A tryptophan sits one residue from the end of TusB, a subunit of a sulfurtransferase complex from Thalassotalea. It belongs to a strand that, together with a neighbouring helix, forms most of the site for a 91-residue minibinder. All structures and binding effects here are computed estimates that experiments have yet to confirm.

Target sequence: MANLHIIRSSGFTHGKLQQCLATVIDDDAILLIDDGVYNLNHPELLKVIGSRPLFALEEHVIARGLTPSRSEVKYCDYNKFVALTLDADKVITWQ

Starting binder: SAVEIFVIGGVIIFEFPSKEERRAFLLRALEALESPENDDDEFASQLEILIMLAAGAKDPDSPFDTTPDELSKDPEFRRFLARNIRARLRQ

Here is the predicted structure of the unmutated complex.
């Protein structure tokens, strides 16, 4: 089982995206929620897009005026969000 | 304990040591979500962190007038979380 990294803040205003990207290993997955969904446009995340499982909570994407259109991203609902957190060996939340 | 929790500098780590311990935690969490009585302080703290993770993702259009602490006590939110735990336990 892989680790799940949840990013809740924007790399445009906080350093947590970069810290997370420096910490991920193996098949670790990334899940974007809250202001973390703005990272879908962040150049540091885009450099590695497609290299590991990347999820975004669709409701948070739409609520912030973004379009859930990236084929490399798995847009998920709340039920999938809960399933991802409960199924992971370790959940690391970057706030 | 069934769950290990580490909080370091704005980073929260929530770890299930095994699938058996995950299931045991989820069964106990389901009972606690549907009953207001907690078993002990360690479990209550672990459950609070699970609730806070779920609450932080709930209702992105609800602005800053509902805190995760307030949401964690909301009967509708607790039923939502319990329903999802049940779905996971059926696997």
């Amino acid at each position: 089982m892989a680790n799940l990294h949840i990013i809740r803040s924007s790399g445009f205003t906080h350093g947590k995206l970069q810290q997370c990207l420096a910490t991920v290993i193996d098949d670790d997955a990334i899940l974007l929620i809250d202001d973390g969904v703005y990272n879908l446009n962040h150049p540091e995340l885009l450099k590695v897009i497609g290299s590991r499982p990347l999820f975004a909570l669709e409701e948070h994407v739409i609520a912030r005026g973004l379009t859930p259109s990236r084929s490399e991203v798995k847009y998920c609902d709340y039920n999938k969000f809960v399933a991802l957190t409960l199924d992971a060996d370790k959940v690391i939340t970057w706030q | 304990s069934a769950v290990e929790i580490f909080v370091i500098g704005g980073v929260i780590i929530f770890e299930f040591p095994s699938k058996e311990e995950r299931r045991a935690f989820l069964l106990r969490a389901l009972e606690a979500l549907e009953s207001p009585e907690n078993d002990d302080d360690e479990f209550a703290s672990q459950l609070e962190i699970l609730i806070m993770l779920a609450a932080g993702a709930k209702d992105p259009d609800s602005p800053f007038d509902t805190t995760p602490d307030e949401l964690s006590k909301d009967p509708e939110f607790r039923r939502f979380l319990a329903r999802n735990i049940r779905a996971r336990l059926r696997q």

The binder's second strand pairs with the target's Asp89 to Gln95, while its helices cover the target's Tyr78 to Asp87. Every swap is made in the binder, and each design is compared with the template, the best design so far.

## Design 1: positions 13 and 61

Threonine goes in place of Ile13, which rests on the target's Lys90 and Ile92, and asparagine in place of Asp61, which has no lasting target contact. The design ranks worse, and the template stays. No reliable binding arrangement emerges. Threonine may offer too little nonpolar surface, though the swaps cannot be separated.

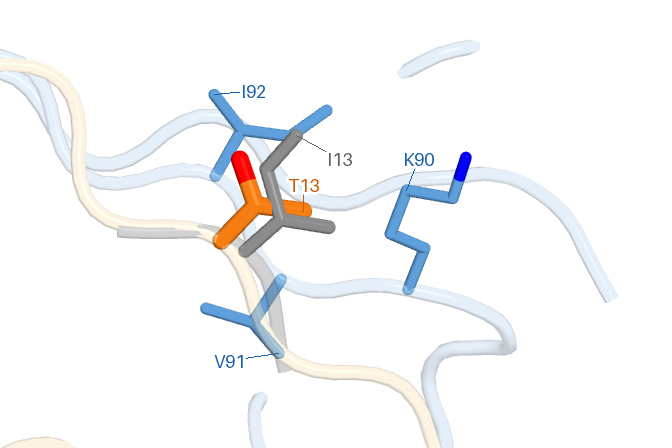
Threonine in place of Ile13 near target Lys90, Val91 and Ile92, with the old side chain gray, the new one orange and target residues blue. Each close-up shows one of several predicted models, with close polar atoms joined by dashes; a bond that most other predictions lack is treated as absent in the text.

## Design 2: positions 5, 53 and 58

This design has valine in place of Ile5, isoleucine in place of Leu53 and leucine in place of Lys58. Ile5 makes no steady target contact, Leu53 touches the target's Thr93, and Lys58 lies against the target's Tyr78 and hydrogen-bonds to it through the backbone.

The modelled interaction gets stronger, making this the template. Val5 stays out of contact and Ile53 still meets Thr93, to which the binder's Ile12 adds a hydrogen bond. Leu58 keeps the packing on Tyr78 without the bond. Leucine may suit that aromatic surface, but the credit belongs to the set.

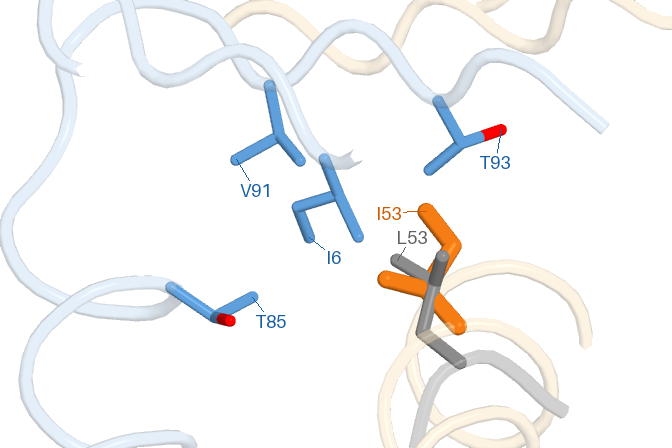
Isoleucine in place of Leu53, with target Ile6, Thr85, Val91 and Thr93.

## Design 3: position 54

Leucine goes in place of Ala54, which only grazes the target's Phe81. This swap is expected to enhance affinity and joins the template. Leu54 reaches the target's Phe81, Val82 and Thr85, and its backbone bonds to Tyr78. It probably fills a largely hydrophobic space that alanine's methyl group leaves open.

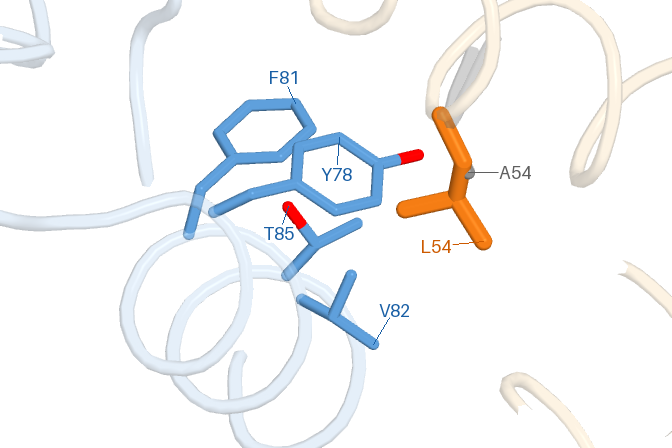
Leucine in place of Ala54, with target Tyr78, Phe81, Val82 and Thr85.

## Design 4: positions 22 and 54

Here glutamate stands in place of Arg22, and proline in place of Leu54 with its hydrophobic contacts. Arg22 hydrogen-bonds to the target backbone from Leu86 to Ala88 and forms a salt bridge with the target's Asp89.

The design ranks far worse and is dropped. The binder shifts, Glu22 merely brushes the target's Leu86, and Pro54 leaves Phe81 and Val82 while keeping Thr85 and gaining a backbone bond to Thr93. Both swaps are plausible causes: glutamate brings negative charge to an acidic loop, and proline tends to disrupt helices.

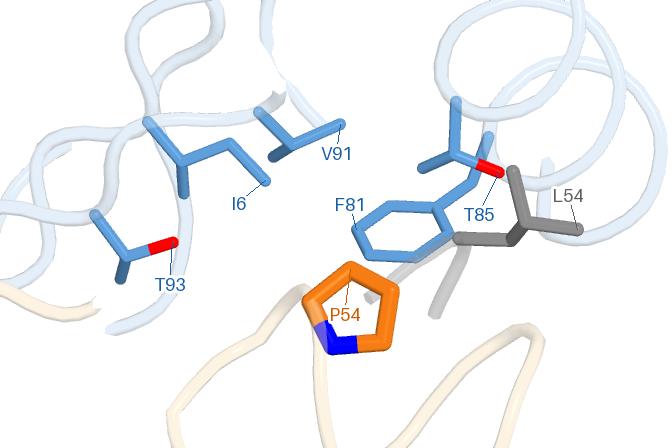
Proline in place of Leu54, with the old binder laid onto the new pose beside target Phe81, Thr85, Val91 and Thr93.

## Design 5: positions 12 and 22

Proline in place of Ile12, which pairs backbones with the target's Thr93, accompanies glutamine in place of Arg22 at the acidic loop. The pair is predicted to be very damaging, so the template stands. The model finds no convincing complex. Proline lacks the amide hydrogen used in strand pairing, and glutamine cannot form a salt bridge; either could matter.

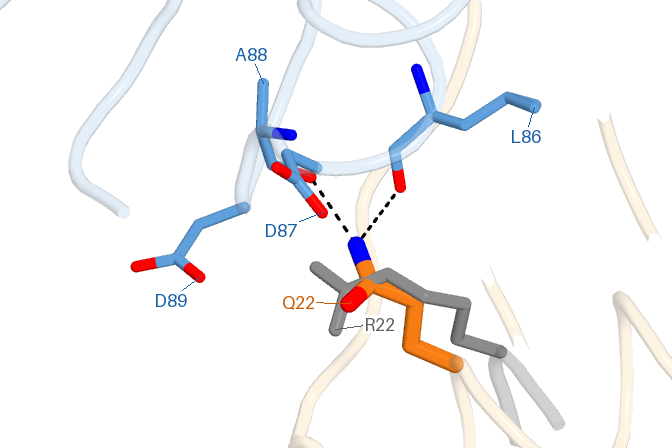
Glutamine in place of Arg22, beside target Leu86 through Asp89.

## Design 6: positions 2 and 50

The swaps are leucine in place of Ala2, which has no stable target contact, and tyrosine in place of Leu50, which leans on the target's Leu86. The result ranks better, and both carry forward.

Tyr50 covers the target's Thr85 and Leu86 and hydrogen-bonds to Thr85, while Leu2 remains out of contact. Tyrosine is the likelier contributor, since a ring with a hydroxyl suits this partly polar patch. Other contacts also rearrange, with the binder's Ile53 moving from the target's Thr93 to Val91.

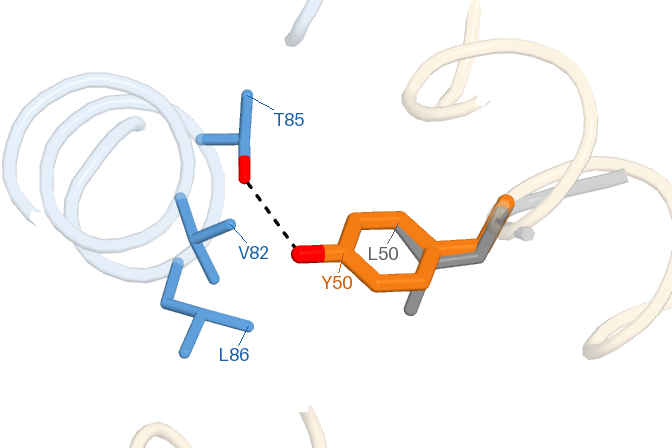
Tyrosine in place of Leu50, with target Val82, Thr85 and Leu86.

## Design 7: positions 9 and 26

Proline goes in place of Gly9, whose backbone bonds to the target's Lys16, and asparagine in place of Leu26, now only skimming the target's Leu86. These swaps are expected to reduce affinity and are not kept. Pro9 loses the bond, while Asn26 remains marginal. Proline may restrict the loop, or asparagine may disturb the binder's own packing.

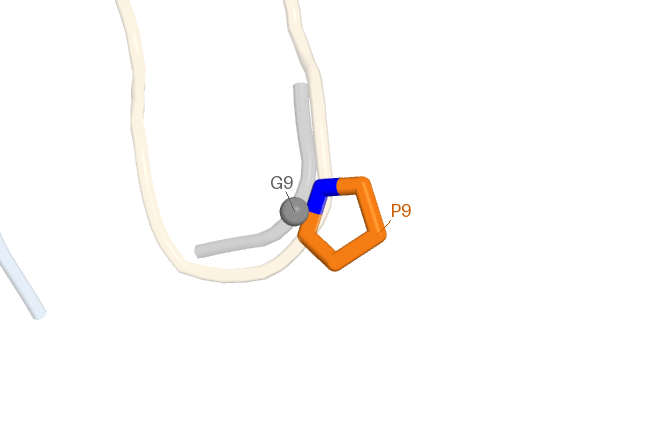
Proline in place of Gly9, with no target residue close enough to be drawn.

## Design 8: positions 22 and 80

Glutamate in place of Arg22, the partner of the target's Asp89, is combined with aspartate in place of Phe80, which covers the target's Tyr78, Asn79 and Val82. The modelled interaction gets much weaker, leaving the template unchanged.

The binder moves, Glu22 loses the loop bonds, and Asp80 retains only Asn79. Charge repulsion and lost aromatic packing probably both contribute.

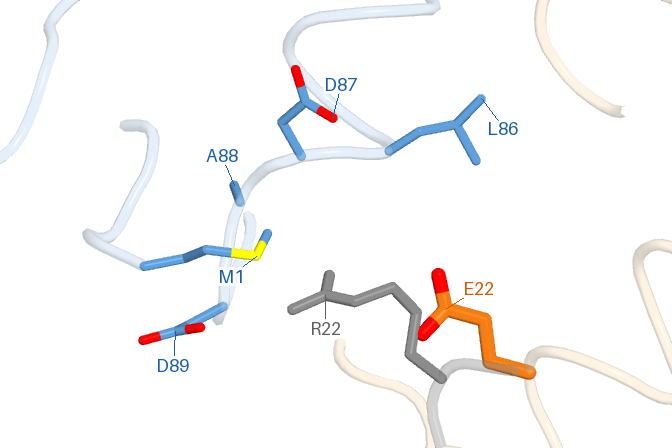
Glutamate in place of Arg22, near target Met1 and Leu86 through Asp89.

## Design 9: positions 16, 50 and 85

This design carries tyrosine in place of Phe16, arginine in place of Tyr50 and alanine in place of Ile85. Phe16 pairs backbones with the target's Asp89, Tyr50 holds the target's Thr85 and Leu86, and Ile85 brushes that leucine.

It ranks far worse and is discarded. With no dependable complex to inspect, the cause is uncertain, although charged arginine seems a poor substitute for the ring at 50.

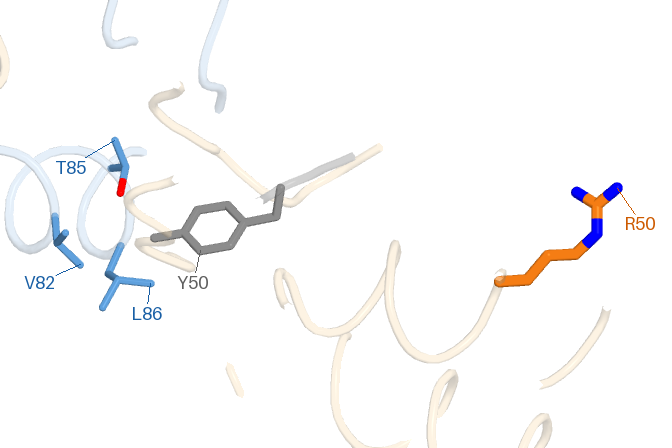
Arginine in place of Tyr50, laid onto the earlier pose beside target Val82, Thr85 and Leu86.

## Design 10: positions 14, 22 and 57

Valine goes in place of Phe14, the backbone partner of the target's Val91, and tyrosine in place of Arg22 at the acidic loop. Glutamate goes in place of Ala57, which nestles against the target's Tyr78 and Phe81 and bonds through its backbone to His60 and Tyr78.

A large drop in affinity is predicted, and none is retained. The binder finds no trustworthy placement. Glutamate may crowd alanine's aromatic niche, but losing the arginine or phenylalanine could also explain this.

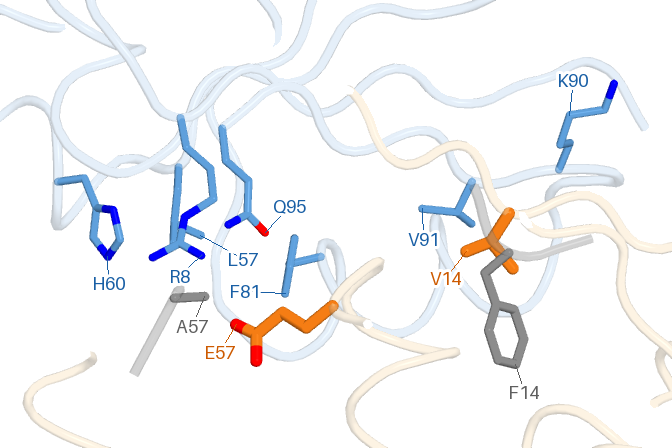
Glutamate in place of Ala57 and valine in place of Phe14, laid onto the earlier pose near target Arg8, His60, Phe81 and Val91.

## Design 11: position 50

The only swap is glutamate in place of Tyr50, which spans the target's Thr85 and Leu86. It is predicted to be severely damaging, and tyrosine stays. No credible complex forms in the model, so this position alone can upset the prediction. Presumably a carboxylate is costly to bury against leucine and cannot replace the ring's packing.

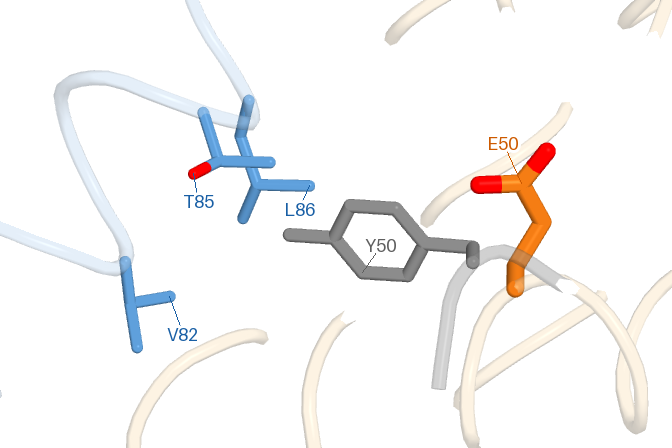
Glutamate in place of Tyr50, with target Val82, Thr85 and Leu86.

## Design 12: positions 11 and 50

Tyrosine in place of Val11, which touches the target's Trp94, comes with valine in place of Tyr50 over the target's Thr85 and Leu86. The combination ranks far worse and is set aside.

Tyr11 keeps Trp94 and adds hydrogen bonds to the target's Lys16 and Gln19, but Val50 scarcely reaches Leu86. Valine may simply be too short, and the added bonds evidently do not rescue the design.

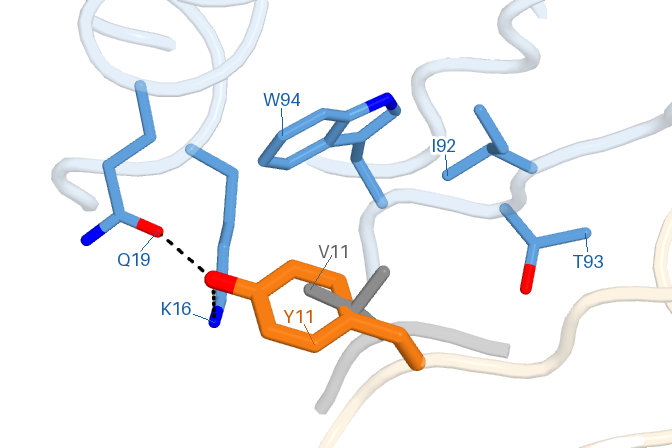
Tyrosine in place of Val11, with target Lys16, Gln19 and Trp94.

## Design 13: positions 13 and 14

Arginine goes in place of Ile13, over the target's Lys90 and Ile92, and tryptophan in place of Phe14, paired with the target's Val91. Predicted binding weakens sharply, so the template holds.

Arg13 keeps the packing but brings positive charge beside Lys90. Trp14 keeps the pairing and now presses on Val91, while the binder's Arg22 switches from the target's Asp89 to Asp87. Repulsion, extra bulk or both may be responsible.

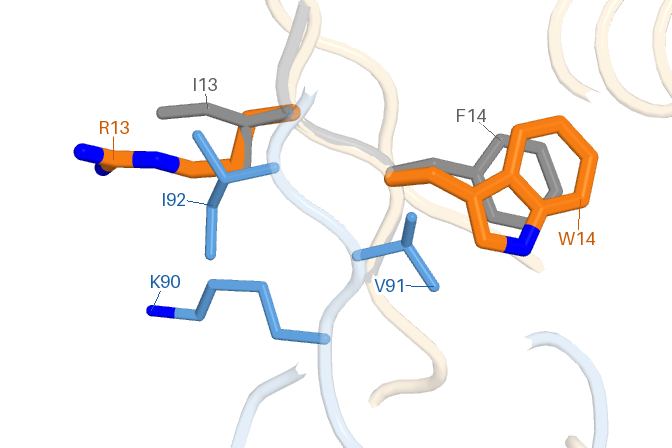
Arginine in place of Ile13 and tryptophan in place of Phe14, with target Lys90, Val91 and Ile92.

## Design 14: positions 16, 22 and 81

Here leucine is in place of Phe16, lysine in place of Arg22 and isoleucine in place of Leu81. The first two old residues engage the target's Asp89, by backbone and salt bridge respectively; Leu81 grazes the target's Val82.

Though conservative, the swaps are expected to reduce affinity greatly and are rejected. Leu16 keeps its pairing and adds contact with the target's Leu86, and Ile81 changes little. Lys22 still bonds to the target backbone but loses the salt bridge. Arginine's broader head may span the loop better, although this design cannot isolate that effect.

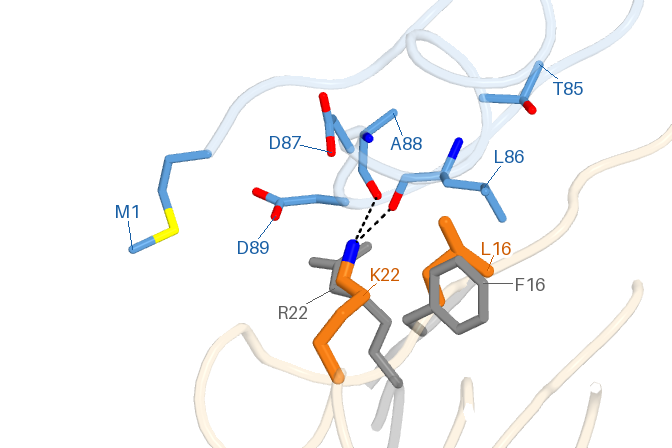
Leucine in place of Phe16 and lysine in place of Arg22, with target Thr85 through Asp89.

## Design 15: positions 14 and 22

Glutamine in place of Phe14, opposite the target's Val91, joins phenylalanine in place of Arg22 at the acidic loop. This ranks far worse, and the template is kept. The model cannot place the binder with confidence. Phenylalanine has no side-chain hydrogen-bond donors for the loop, and glutamine may weaken the packing behind the binder's strand.

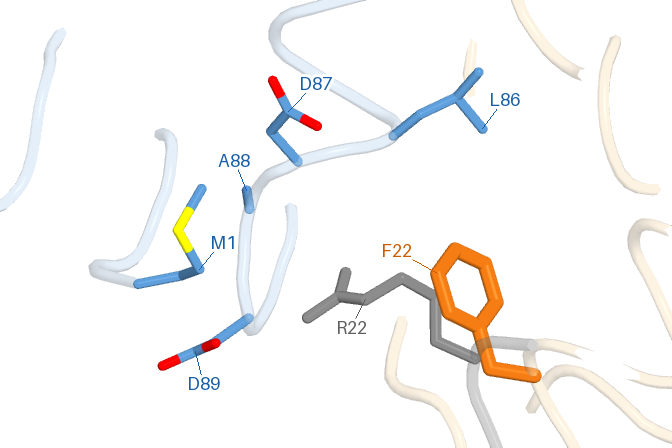
Phenylalanine in place of Arg22, near target Met1 and Leu86 through Asp89.

## Design 16: positions 56 and 84

Alanine goes in place of Gly56, which skims the target's Arg8, Ile33, Asp34 and His60. Methionine goes in place of Asn84, which bonds to the target's Asn79 and touches Val82. The pair is predicted to be advantageous and becomes the template.

Ala56 settles against Arg8, and Met84 trades the hydrogen bond for packing across Asn79, Val82 and Ala83. Added nonpolar contact and alanine's preference for helices may both help, even though the binder's Asp59 now approaches the target's like-charged Glu59.

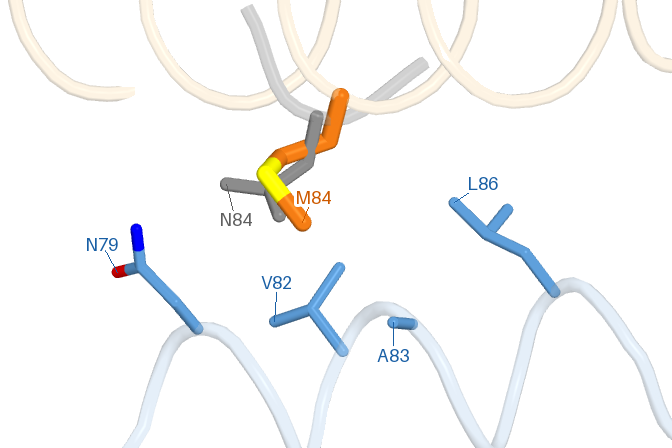
Methionine in place of Asn84, with target Asn79, Val82, Ala83 and Leu86.

## What the target wants

Design 16 is the best overall, ranking far better than the start with a confidently predicted interface. It combines the swaps of designs 2, 3, 6 and 16.

Final binder: SLVEVFVIGGVIIFEFPSKEERRAFLLRALEALESPENDDDEFASQLEIYIMILAAALDPDSPFDTTPDELSKDPEFRRFLARMIRARLRQ

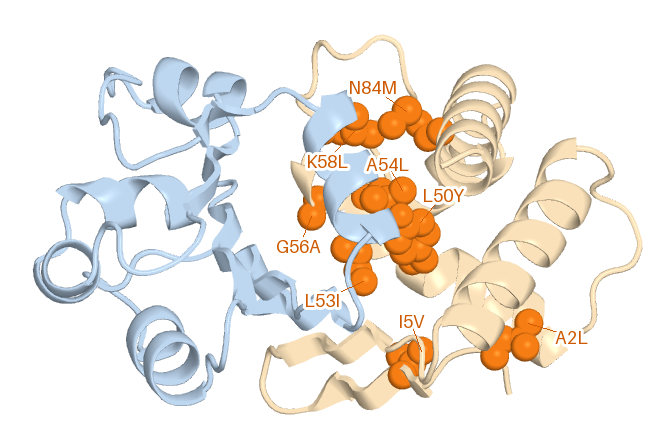
The final complex, with the target pale blue, the binder pale orange and side chains that differ from the start as orange spheres.

The predictions favor a binder segment from Gly10 to Phe16 that pairs with the target's last strand, with hydrophobic Val11 on the target's Trp94 and Ile13 on its Lys90 and Ile92. At the target's Asp87 and Asp89, they favor keeping the binder's Arg22 and Arg88. Every design replacing Arg22 ranks far worse, though each also carries other swaps.

Along the target helix from Tyr78 to Leu86, the predictions favor largely nonpolar cover from the binder: Tyr50, Leu54, small Ala57, Leu58, Phe80 and Met84. The clearest evidence, from single swaps, supports leucine over alanine at 54 and argues against glutamate at 50. Combined swaps also suggest avoiding proline at binder positions 9, 12 and 54, charge at 13, 57 and 80, a short or positively charged side chain at 50, and replacements for Phe14 or Phe16.